Study Guide: Redesigning an Antibody Fv Against SirA

The target is SirA, the sporulation inhibitor of replication protein from Bacilli, and the sequence shown may be only one domain of it.

Target sequence: MRIYSIFHIKKQYQSFVFGRERQLLEMVTTKEPALESSVSKQLSYLCEPIEGRMVQGVLYEHLKKSFPTIQWVNEYMKFEHQFKGGLKIKVCTYHLEAICEGSRMLDLDLFHSLSQMNDSFIAFNAEDSECGWLKPIKHASY

The binder is an antibody Fv made of a heavy chain (HC) and a light chain (LC), numbered sequentially along each chain as shown.

Starting design: VH: QVQLQESGPGLVAPSQSLSITCTVSGFSLTSNNVNWVRQPPGKGLEWLGMINDYGSAYYNSALKSRLSISKDNSKSQVFLKMNSLHTDDTARYYCARLYRLVMDYWGQGTTVTVSS VL: DIVLTQSPASLSASVGETVTITCRASGNDVEFAAWYQQKQGKSPQLLVYYEDVLADGVPSRFSGSGSGTQYSLKINSLQPDDFGSYYCQHGPPTTTFGGGTKLEIK

All structures and outcomes here are computed, and none has been measured at the bench. Residues marked HC or LC belong to the binder; all others belong to the target.

In its modelled pose, the starting design sits across several target helices and the loop at Phe18 to Arg20. HC Asn33 and HC Asn52 hydrogen-bond to the backbone of that loop, and HC Leu101 packs on Phe16, Arg20 and Gln23. On the light chain, LC Tyr50 covers Met27, Ser38, Val39 and Gln42, while LC Glu51 forms a salt bridge with Lys41. Each step below is compared with the parent, meaning the best design so far.

Step 1. Problem: LC Val53, in CDR-L2, packs on target Leu35. The swap is LC Val53Phe. Is this variant predicted to be a stronger or weaker binder than the parent? Solution: Weaker, by a large margin, in the prediction. The model does not settle on a reliable pose, so there are no new contacts to read and the cause stays open. The starting design remains the parent.

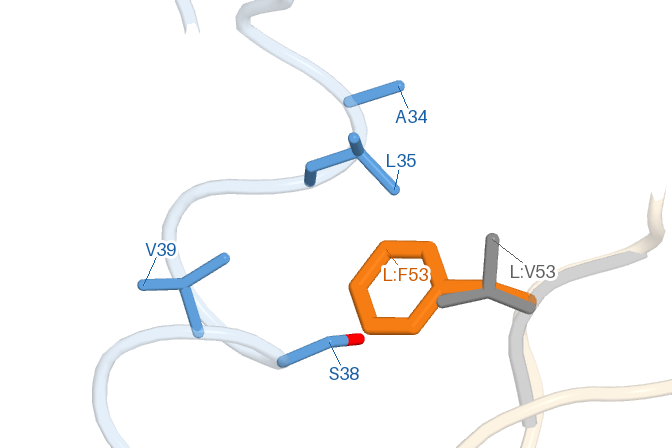
LC Val53Phe laid onto the earlier design's pose, with the old side chain in gray, the new one in orange and target residues Ala34, Leu35, Ser38 and Val39 in blue. Throughout, dashed lines are the polar contacts of just the one model drawn; the discussion ignores those that don't recur across predictions.

Step 2. Problem: The same residue, still resting on target Leu35, now receives LC Val53Leu. Would this swap be expected to leave the binder binding the target any differently from the parent? Solution: Yes, far more weakly, by prediction. Again no trustworthy pose emerges. Leucine is as greasy as valine, so loss of hydrophobic character is an unlikely reason, and the contacts offer no other. The parent is unchanged.

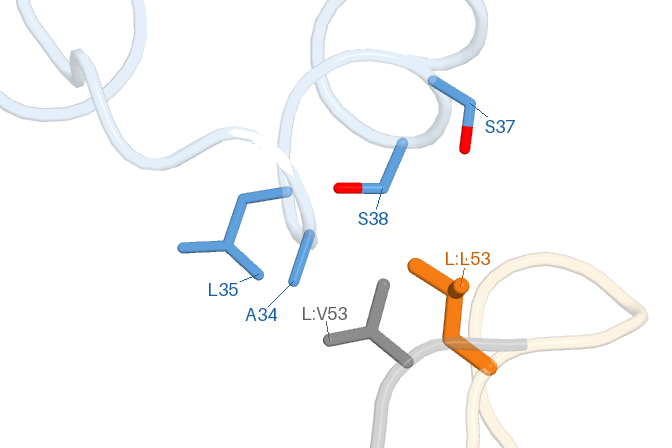
LC Val53Leu beside target residues Ala34, Leu35, Ser37 and Ser38.

Step 3. Problem: Two swaps arrive together, HC Leu101Phe/LC Val30Pro. HC Leu101, in CDR-H3, packs on target Phe16, Arg20 and Gln23; LC Val30, in CDR-L1, only grazes Tyr45. Is the pair predicted to confer improved recognition of the target? Solution: Yes, predicted recognition improves greatly. HC Phe101 keeps its neighbors and adds Leu24, LC Pro30 now packs on Tyr45, and HC Arg100 gains salt bridges with Glu26 and Glu32. The larger aromatic ring probably covers more of the surface, but the two swaps are not separated. Both carry forward in the new parent.

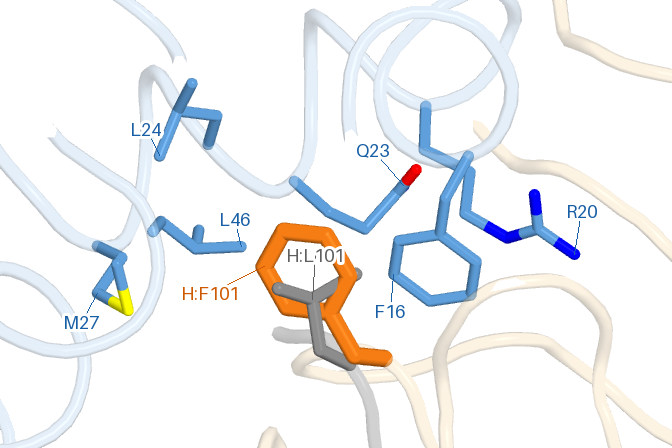
HC Leu101Phe beside target residues Phe16, Arg20, Gln23, Leu24, Met27 and Leu46.

Step 4. Problem: HC Asn33Asp/HC Phe101Leu changes two loops. HC Asn33, in CDR-H1, hydrogen-bonds to the backbone of target Gly19; HC Phe101 packs on Phe16, Arg20, Gln23 and Leu24. Is this double variant expected to be stickier to the target? Solution: No, much less sticky in the prediction. No dependable pose is found. Losing the ring and adding a negative charge may both hurt, but this step cannot divide the blame. The parent stays.

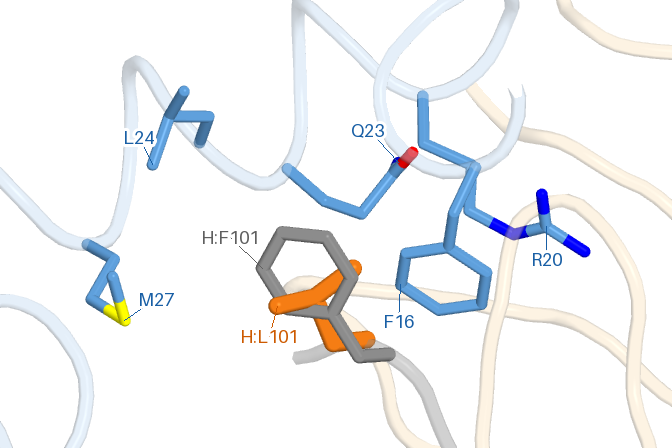
HC Phe101Leu laid onto the earlier design's pose, with target residues Phe16, Arg20, Gln23, Leu24 and Met27.

Step 5. Problem: HC Tyr59Val/LC Pro92Phe pairs a CDR-H2 swap with a CDR-L3 swap. HC Tyr59 packs on target Tyr142, and LC Pro92 packs on Tyr13 and Phe16. Is complementarity at the interface predicted to improve? Solution: No, predicted binding worsens. LC Phe92 keeps both neighbors and adds Gln12, but HC Val59 holds no lasting contact, and HC Lys64 also leaves Tyr142. The lost aromatic contact is a plausible reason, though the swaps are not tested apart. The parent stays.

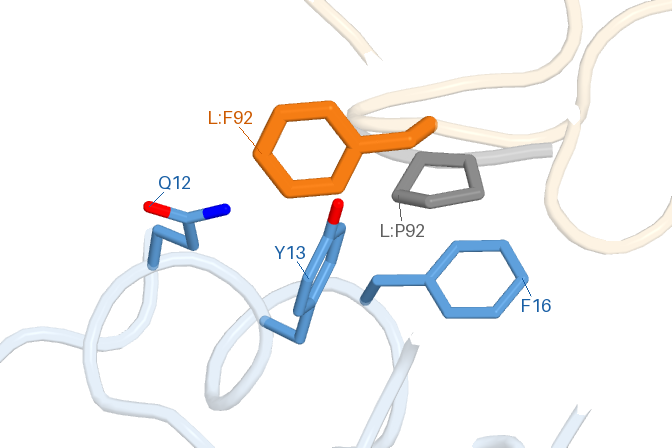
LC Pro92Phe beside target residues Gln12, Tyr13 and Phe16.

Step 6. Problem: Imagine a version of this binder that differs from the parent only by LC Gly91Thr, in CDR-L3, where the glycine makes slight contact with target Phe16. How would its predicted affinity compare? Solution: Comparable, roughly unchanged. LC Thr91 packs on Phe16 properly, yet HC Asn33 loses its hydrogen bond to Gly19 and HC Arg100 its salt bridge with Glu26. Gains and losses may offset each other. The swap is not carried forward.

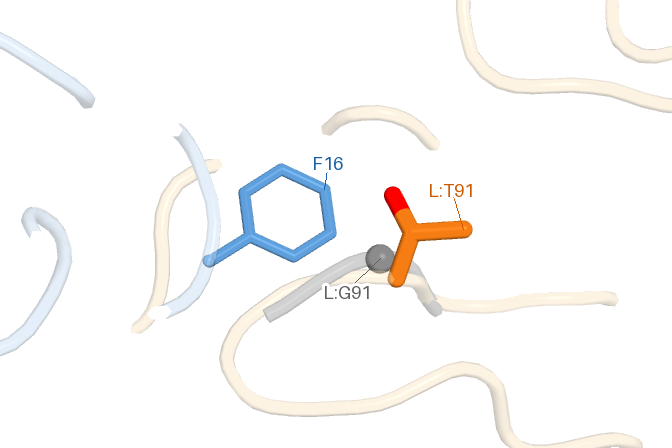
LC Gly91Thr beside target residue Phe16.

Step 7. Problem: HC Asn33Asp is now made alone. The asparagine hydrogen-bonds to the backbone of target Gly19. Is the variant predicted to be a stronger or weaker binder than the parent? Solution: Far weaker, by prediction, with no reliable pose. The two side chains are close in size, so the likely problem is exchanging a neutral polar group for a negative charge. This single swap is enough for a large predicted loss. The parent stays.

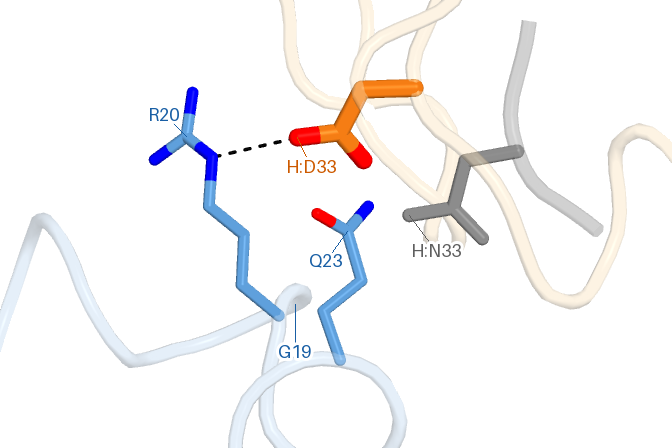
HC Asn33Asp beside target residues Gly19, Arg20 and Gln23.

Step 8. Problem: Four swaps come together: HC Asp53Trp/HC Arg100Glu/HC Phe101Leu/LC Thr94Tyr. HC Asp53 forms a salt bridge with target Arg22, HC Arg100 does so with Glu26 and Glu32, HC Phe101 packs on Phe16, Arg20, Gln23 and Leu24, and LC Thr94 has no stable contact. Would they be expected to change how the binder binds? Solution: Yes, binding is predicted to be far weaker, and the pose is not credible. One likely contributor is HC Glu100, which would bring negative charge toward two target glutamates. No swap can be blamed alone. The parent stays.

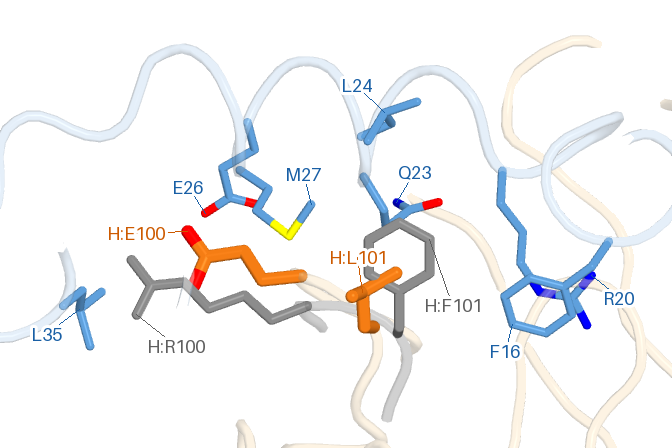
HC Phe101Leu and HC Arg100Glu laid onto the earlier design's pose, with target residues Phe16, Arg20, Gln23, Leu24, Glu26, Met27 and Leu35.

Step 9. Problem: LC Glu51, in CDR-L2, forms a salt bridge with target Lys41 and a hydrogen bond to Tyr45. The only swap is LC Glu51Ala. Is it predicted to confer improved recognition? Solution: No, predicted recognition worsens greatly. LC Ala51 keeps no stable target contact, and small new contacts by HC Tyr99 on Glu26 and LC Tyr50 on Ser38 do not make up for it. Alanine can supply neither the charge nor the polar group, which likely explains the loss. The parent stays.

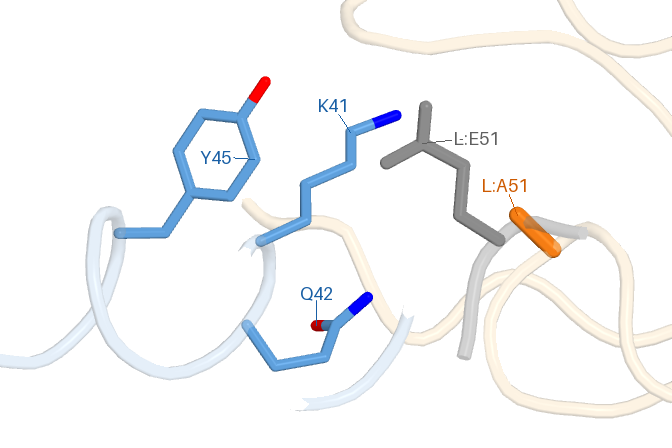
LC Glu51Ala beside target residues Lys41, Gln42 and Tyr45.

Step 10. Problem: HC Asn33Asp/HC Asp53Tyr/HC Phe101Leu/LC Glu51Ala combines swaps at four contact positions: HC Asn33 on the Gly19 backbone, HC Asp53 on target Arg22, HC Phe101 on Phe16, Arg20, Gln23 and Leu24, and LC Glu51 on Lys41 and Tyr45. Is the result expected to be stickier? Solution: No, far less sticky by prediction, with no pose to trust. HC Asn33Asp and LC Glu51Ala are each predicted to be very damaging alone, so either could account for this; the other two add nothing readable. The parent stays.

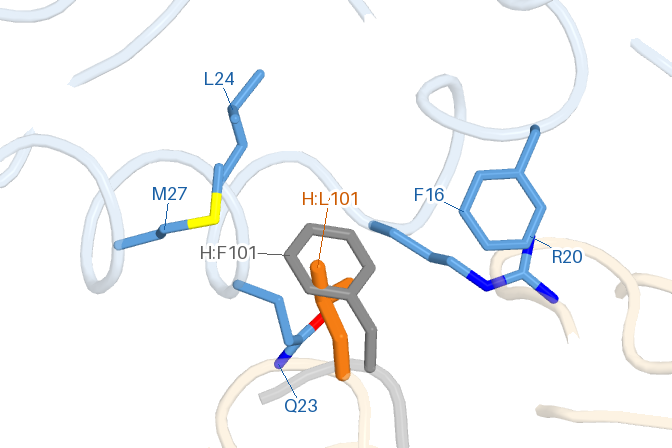
HC Phe101Leu laid onto the earlier design's pose, with target residues Phe16, Arg20, Gln23, Leu24 and Met27.

Step 11. Problem: The swaps are HC Arg100Pro/HC Phe101Leu/LC Asp52Ser/LC Pro93Leu. HC Arg100 bridges target Glu26 and Glu32, HC Phe101 packs on Phe16, Arg20, Gln23 and Leu24, LC Asp52 hydrogen-bonds to Ser38 and bridges Lys41, and LC Pro93 lightly brushes Phe16. Is complementarity predicted to improve? Solution: No, predicted binding is far worse, and the pose is unreliable. Two charged residues that pair with opposite charges on the target are gone, a likely but unseparated cause. The parent stays.

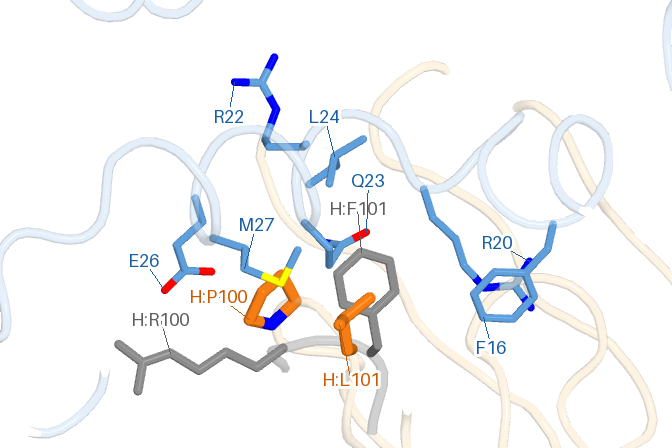
HC Arg100Pro and HC Phe101Leu laid onto the earlier design's pose, with target residues Phe16, Arg20, Arg22, Gln23, Leu24, Glu26 and Met27.

Step 12. Problem: Imagine a binder that differs from the parent only by HC Asn52Ser, in CDR-H2, where the asparagine packs on target Gly19. How would its predicted affinity compare? Solution: Higher. HC Ser52 still packs on Gly19. Around it, HC Tyr54 gains a hydrogen bond to the Gly19 backbone and HC Phe101 reaches Met27, while HC Arg100 loses Glu26 and LC Glu31 loses its hydrogen bond to Tyr13. The smaller side chain may let its neighbors settle better, though the mixed contacts do not prove it. HC Ser52 joins the new parent.

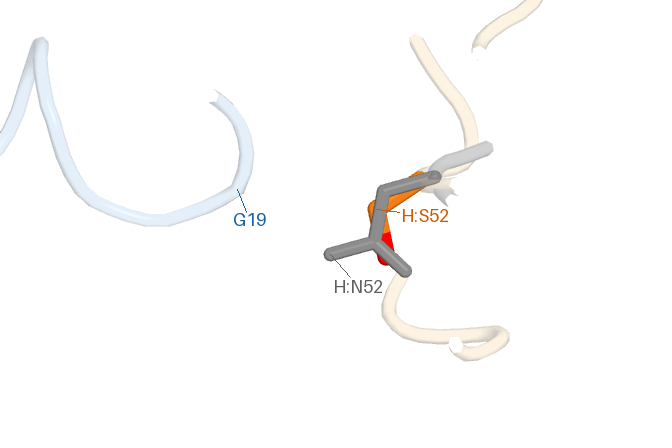
HC Asn52Ser beside target residue Gly19.

Step 13. Problem: LC Val53Phe returns, this time on the current parent. The valine still packs on target Leu35. Is the variant predicted to be a stronger or weaker binder? Solution: Neither; it is about on par. LC Phe53 packs on Ala34 and Leu35, and LC Tyr50 adds Leu35 and Ser38. Extra hydrophobic contact brings no clear predicted gain, but the large loss of step 1 does not recur, so the effect depends on the surrounding design. The parent keeps valine.

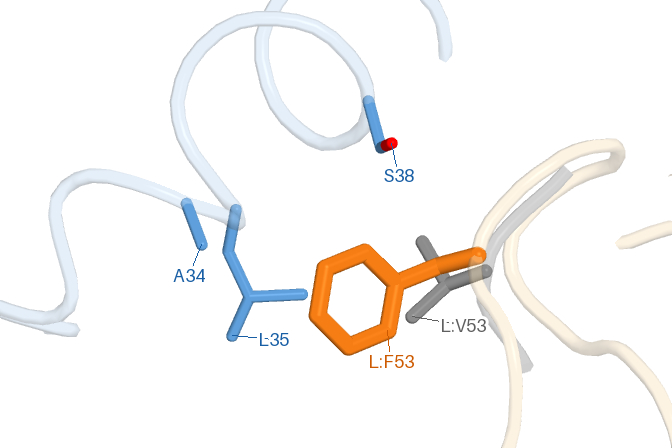
LC Val53Phe beside target residues Ala34, Leu35 and Ser38.

Step 14. Problem: HC Asp53Tyr/HC Tyr58Trp/HC Leu98Tyr/HC Arg100Ser alters four heavy-chain residues. HC Asp53 bridges target Arg22, HC Tyr58 packs on Phe18 and Gly19 and hydrogen-bonds to the Gly19 backbone, HC Leu98 packs on Gln23, and HC Arg100 bridges Glu32. Would these swaps be expected to change binding? Solution: Yes, to much weaker binding in the prediction. HC Tyr53 and HC Trp58 still pack, and HC Tyr98 adds a hydrogen bond to Arg20, but both salt bridges vanish. That lost charge pairing is a likely reason, shared among bundled swaps. The parent stays.

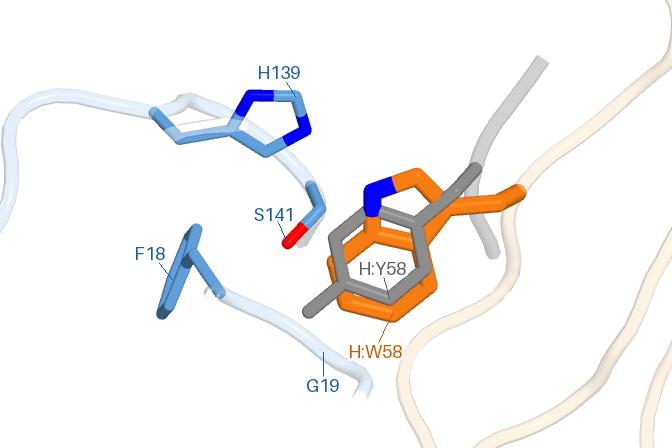
HC Tyr58Trp beside target residues Phe18, Gly19, His139 and Ser141.

Step 15. Problem: HC Tyr58Trp, in CDR-H2, is tested alone. The tyrosine packs on target Phe18 and Gly19 and hydrogen-bonds to the Gly19 backbone. Is it predicted to confer improved recognition? Solution: No; predicted recognition is essentially unaffected. HC Trp58 packs on the same two residues and hydrogen-bonds to the Phe18 backbone instead. One large aromatic side chain with polar character likely stands in for another. The parent keeps tyrosine.

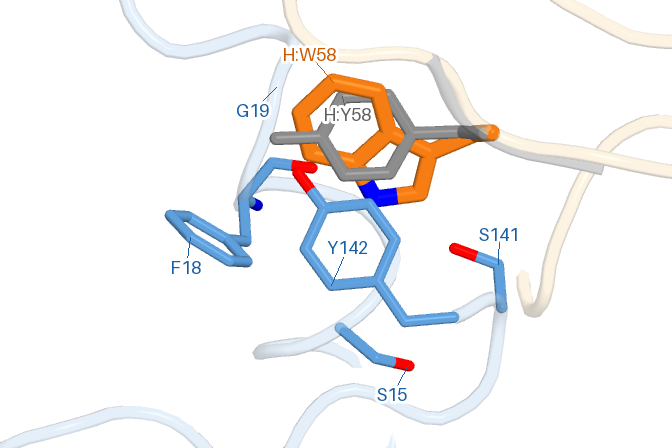
HC Tyr58Trp beside target residues Ser15, Phe18, Gly19, Ser141 and Tyr142.

Step 16. Problem: The swaps are HC Tyr54Phe/HC Leu98Ile/LC Pro30Lys/LC Pro93Lys. HC Tyr54 hydrogen-bonds to target Glu21 and the Gly19 backbone, HC Leu98 packs on Gln23, LC Pro30 packs on Tyr45, and LC Pro93 lightly meets Gln12, Ser15 and Phe16. Is this variant expected to be stickier? Solution: No, far less sticky by prediction, without a dependable pose. Phenylalanine lacks the hydroxyl that tyrosine uses for hydrogen bonding, a possible contributor among four. The parent stays.

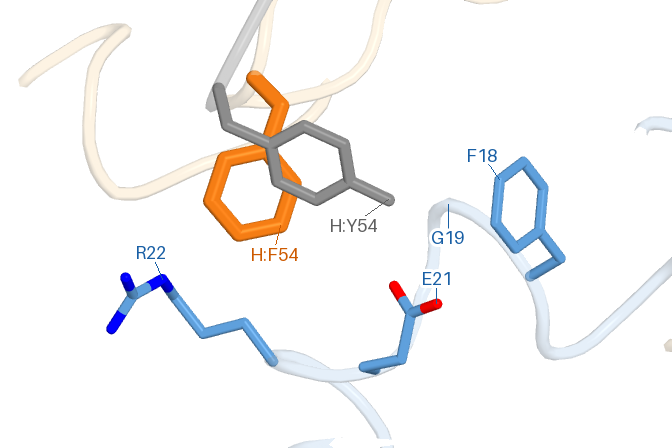
HC Tyr54Phe beside target residues Phe18, Gly19, Glu21 and Arg22.

Step 17. Problem: The swaps are HC Tyr58Trp/HC Val102Thr/LC Glu31Leu/LC Val53Phe. HC Tyr58 sits on target Phe18 and Gly19, HC Val102 has no stable contact, LC Glu31 packs on Tyr45 and Leu46 and hydrogen-bonds to the Leu46 backbone, and LC Val53 packs on Leu35. Is complementarity predicted to improve? Solution: Yes, predicted binding improves. HC Trp58 adds Ser141, LC Leu31 adds Tyr13, and LC Phe53 adds Ala34; HC Thr102 still touches nothing lastingly. HC Tyr58Trp and LC Val53Phe are each neutral alone, so the gain may come from LC Leu31's greasier contact or from the combination. All four swaps carry forward.

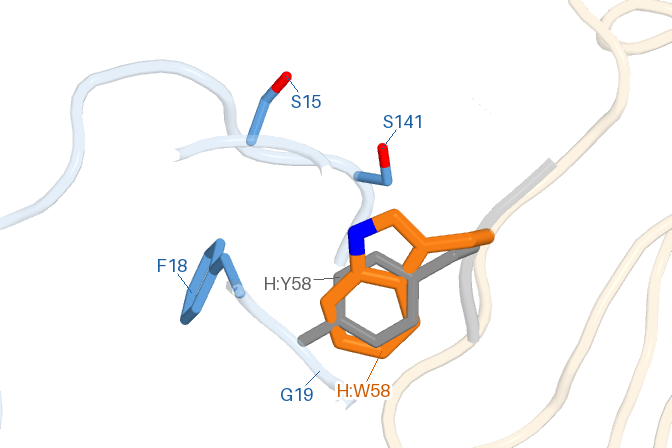
HC Tyr58Trp beside target residues Ser15, Phe18, Gly19 and Ser141.

The design from step 17 is the overall best, and is predicted to be far better than the start. It carries HC Asn52Ser, HC Tyr58Trp, HC Leu101Phe, HC Val102Thr, LC Val30Pro, LC Glu31Leu and LC Val53Phe.

Final design: VH: QVQLQESGPGLVAPSQSLSITCTVSGFSLTSNNVNWVRQPPGKGLEWLGMISDYGSAWYNSALKSRLSISKDNSKSQVFLKMNSLHTDDTARYYCARLYRFTMDYWGQGTTVTVSS VL: DIVLTQSPASLSASVGETVTITCRASGNDPLFAAWYQQKQGKSPQLLVYYEDFLADGVPSRFSGSGSGTQYSLKINSLQPDDFGSYYCQHGPPTTTFGGGTKLEIK

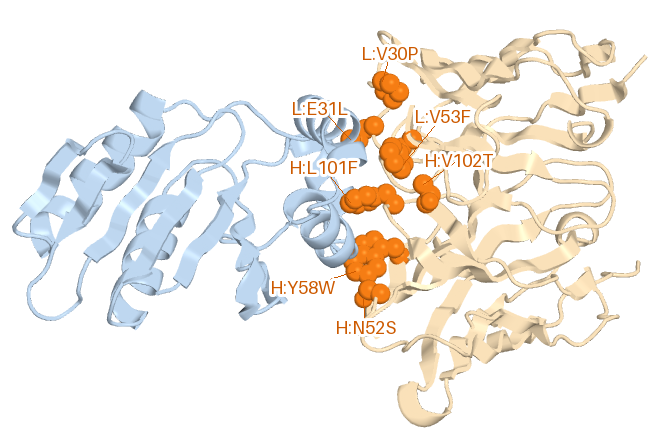
The whole final complex, with the target in pale blue, the binder in pale orange and the side chains that differ from the start as orange spheres.

What this target wants from a binder: The clearest lessons come from single swaps. The predictions favor a neutral asparagine at HC 33, facing the Gly19 backbone, and advise against aspartate there. They favor glutamate at LC 51, paired with Lys41 and Tyr45, and advise against alanine. At HC 52, beside Gly19, small serine is preferred to asparagine. At HC 58, either tyrosine or tryptophan serves against Phe18 and Gly19.

Other lessons are less certain because swaps came together. Phenylalanine at HC 101, against Phe16, Arg20, Gln23 and Leu24, arrives with a large predicted gain, and every return to leucine falls in a failing group. Keeping HC Asp53 near Arg22, HC Arg100 near Glu32 and LC Asp52 near Ser38 and Lys41 looks prudent, as does keeping the HC Tyr54 hydroxyl near Glu21. Hydrophobic LC Leu31 appears in the best design, but its own share is unknown. LC 53 depends on context: phenylalanine is predicted to fail in the starting design, yet is tolerated later. Overall, the predictions favor aromatic and greasy side chains over the target's hydrophobic patches, opposite charges facing its lysine, arginine and glutamates, and caution about changing several contact residues at once.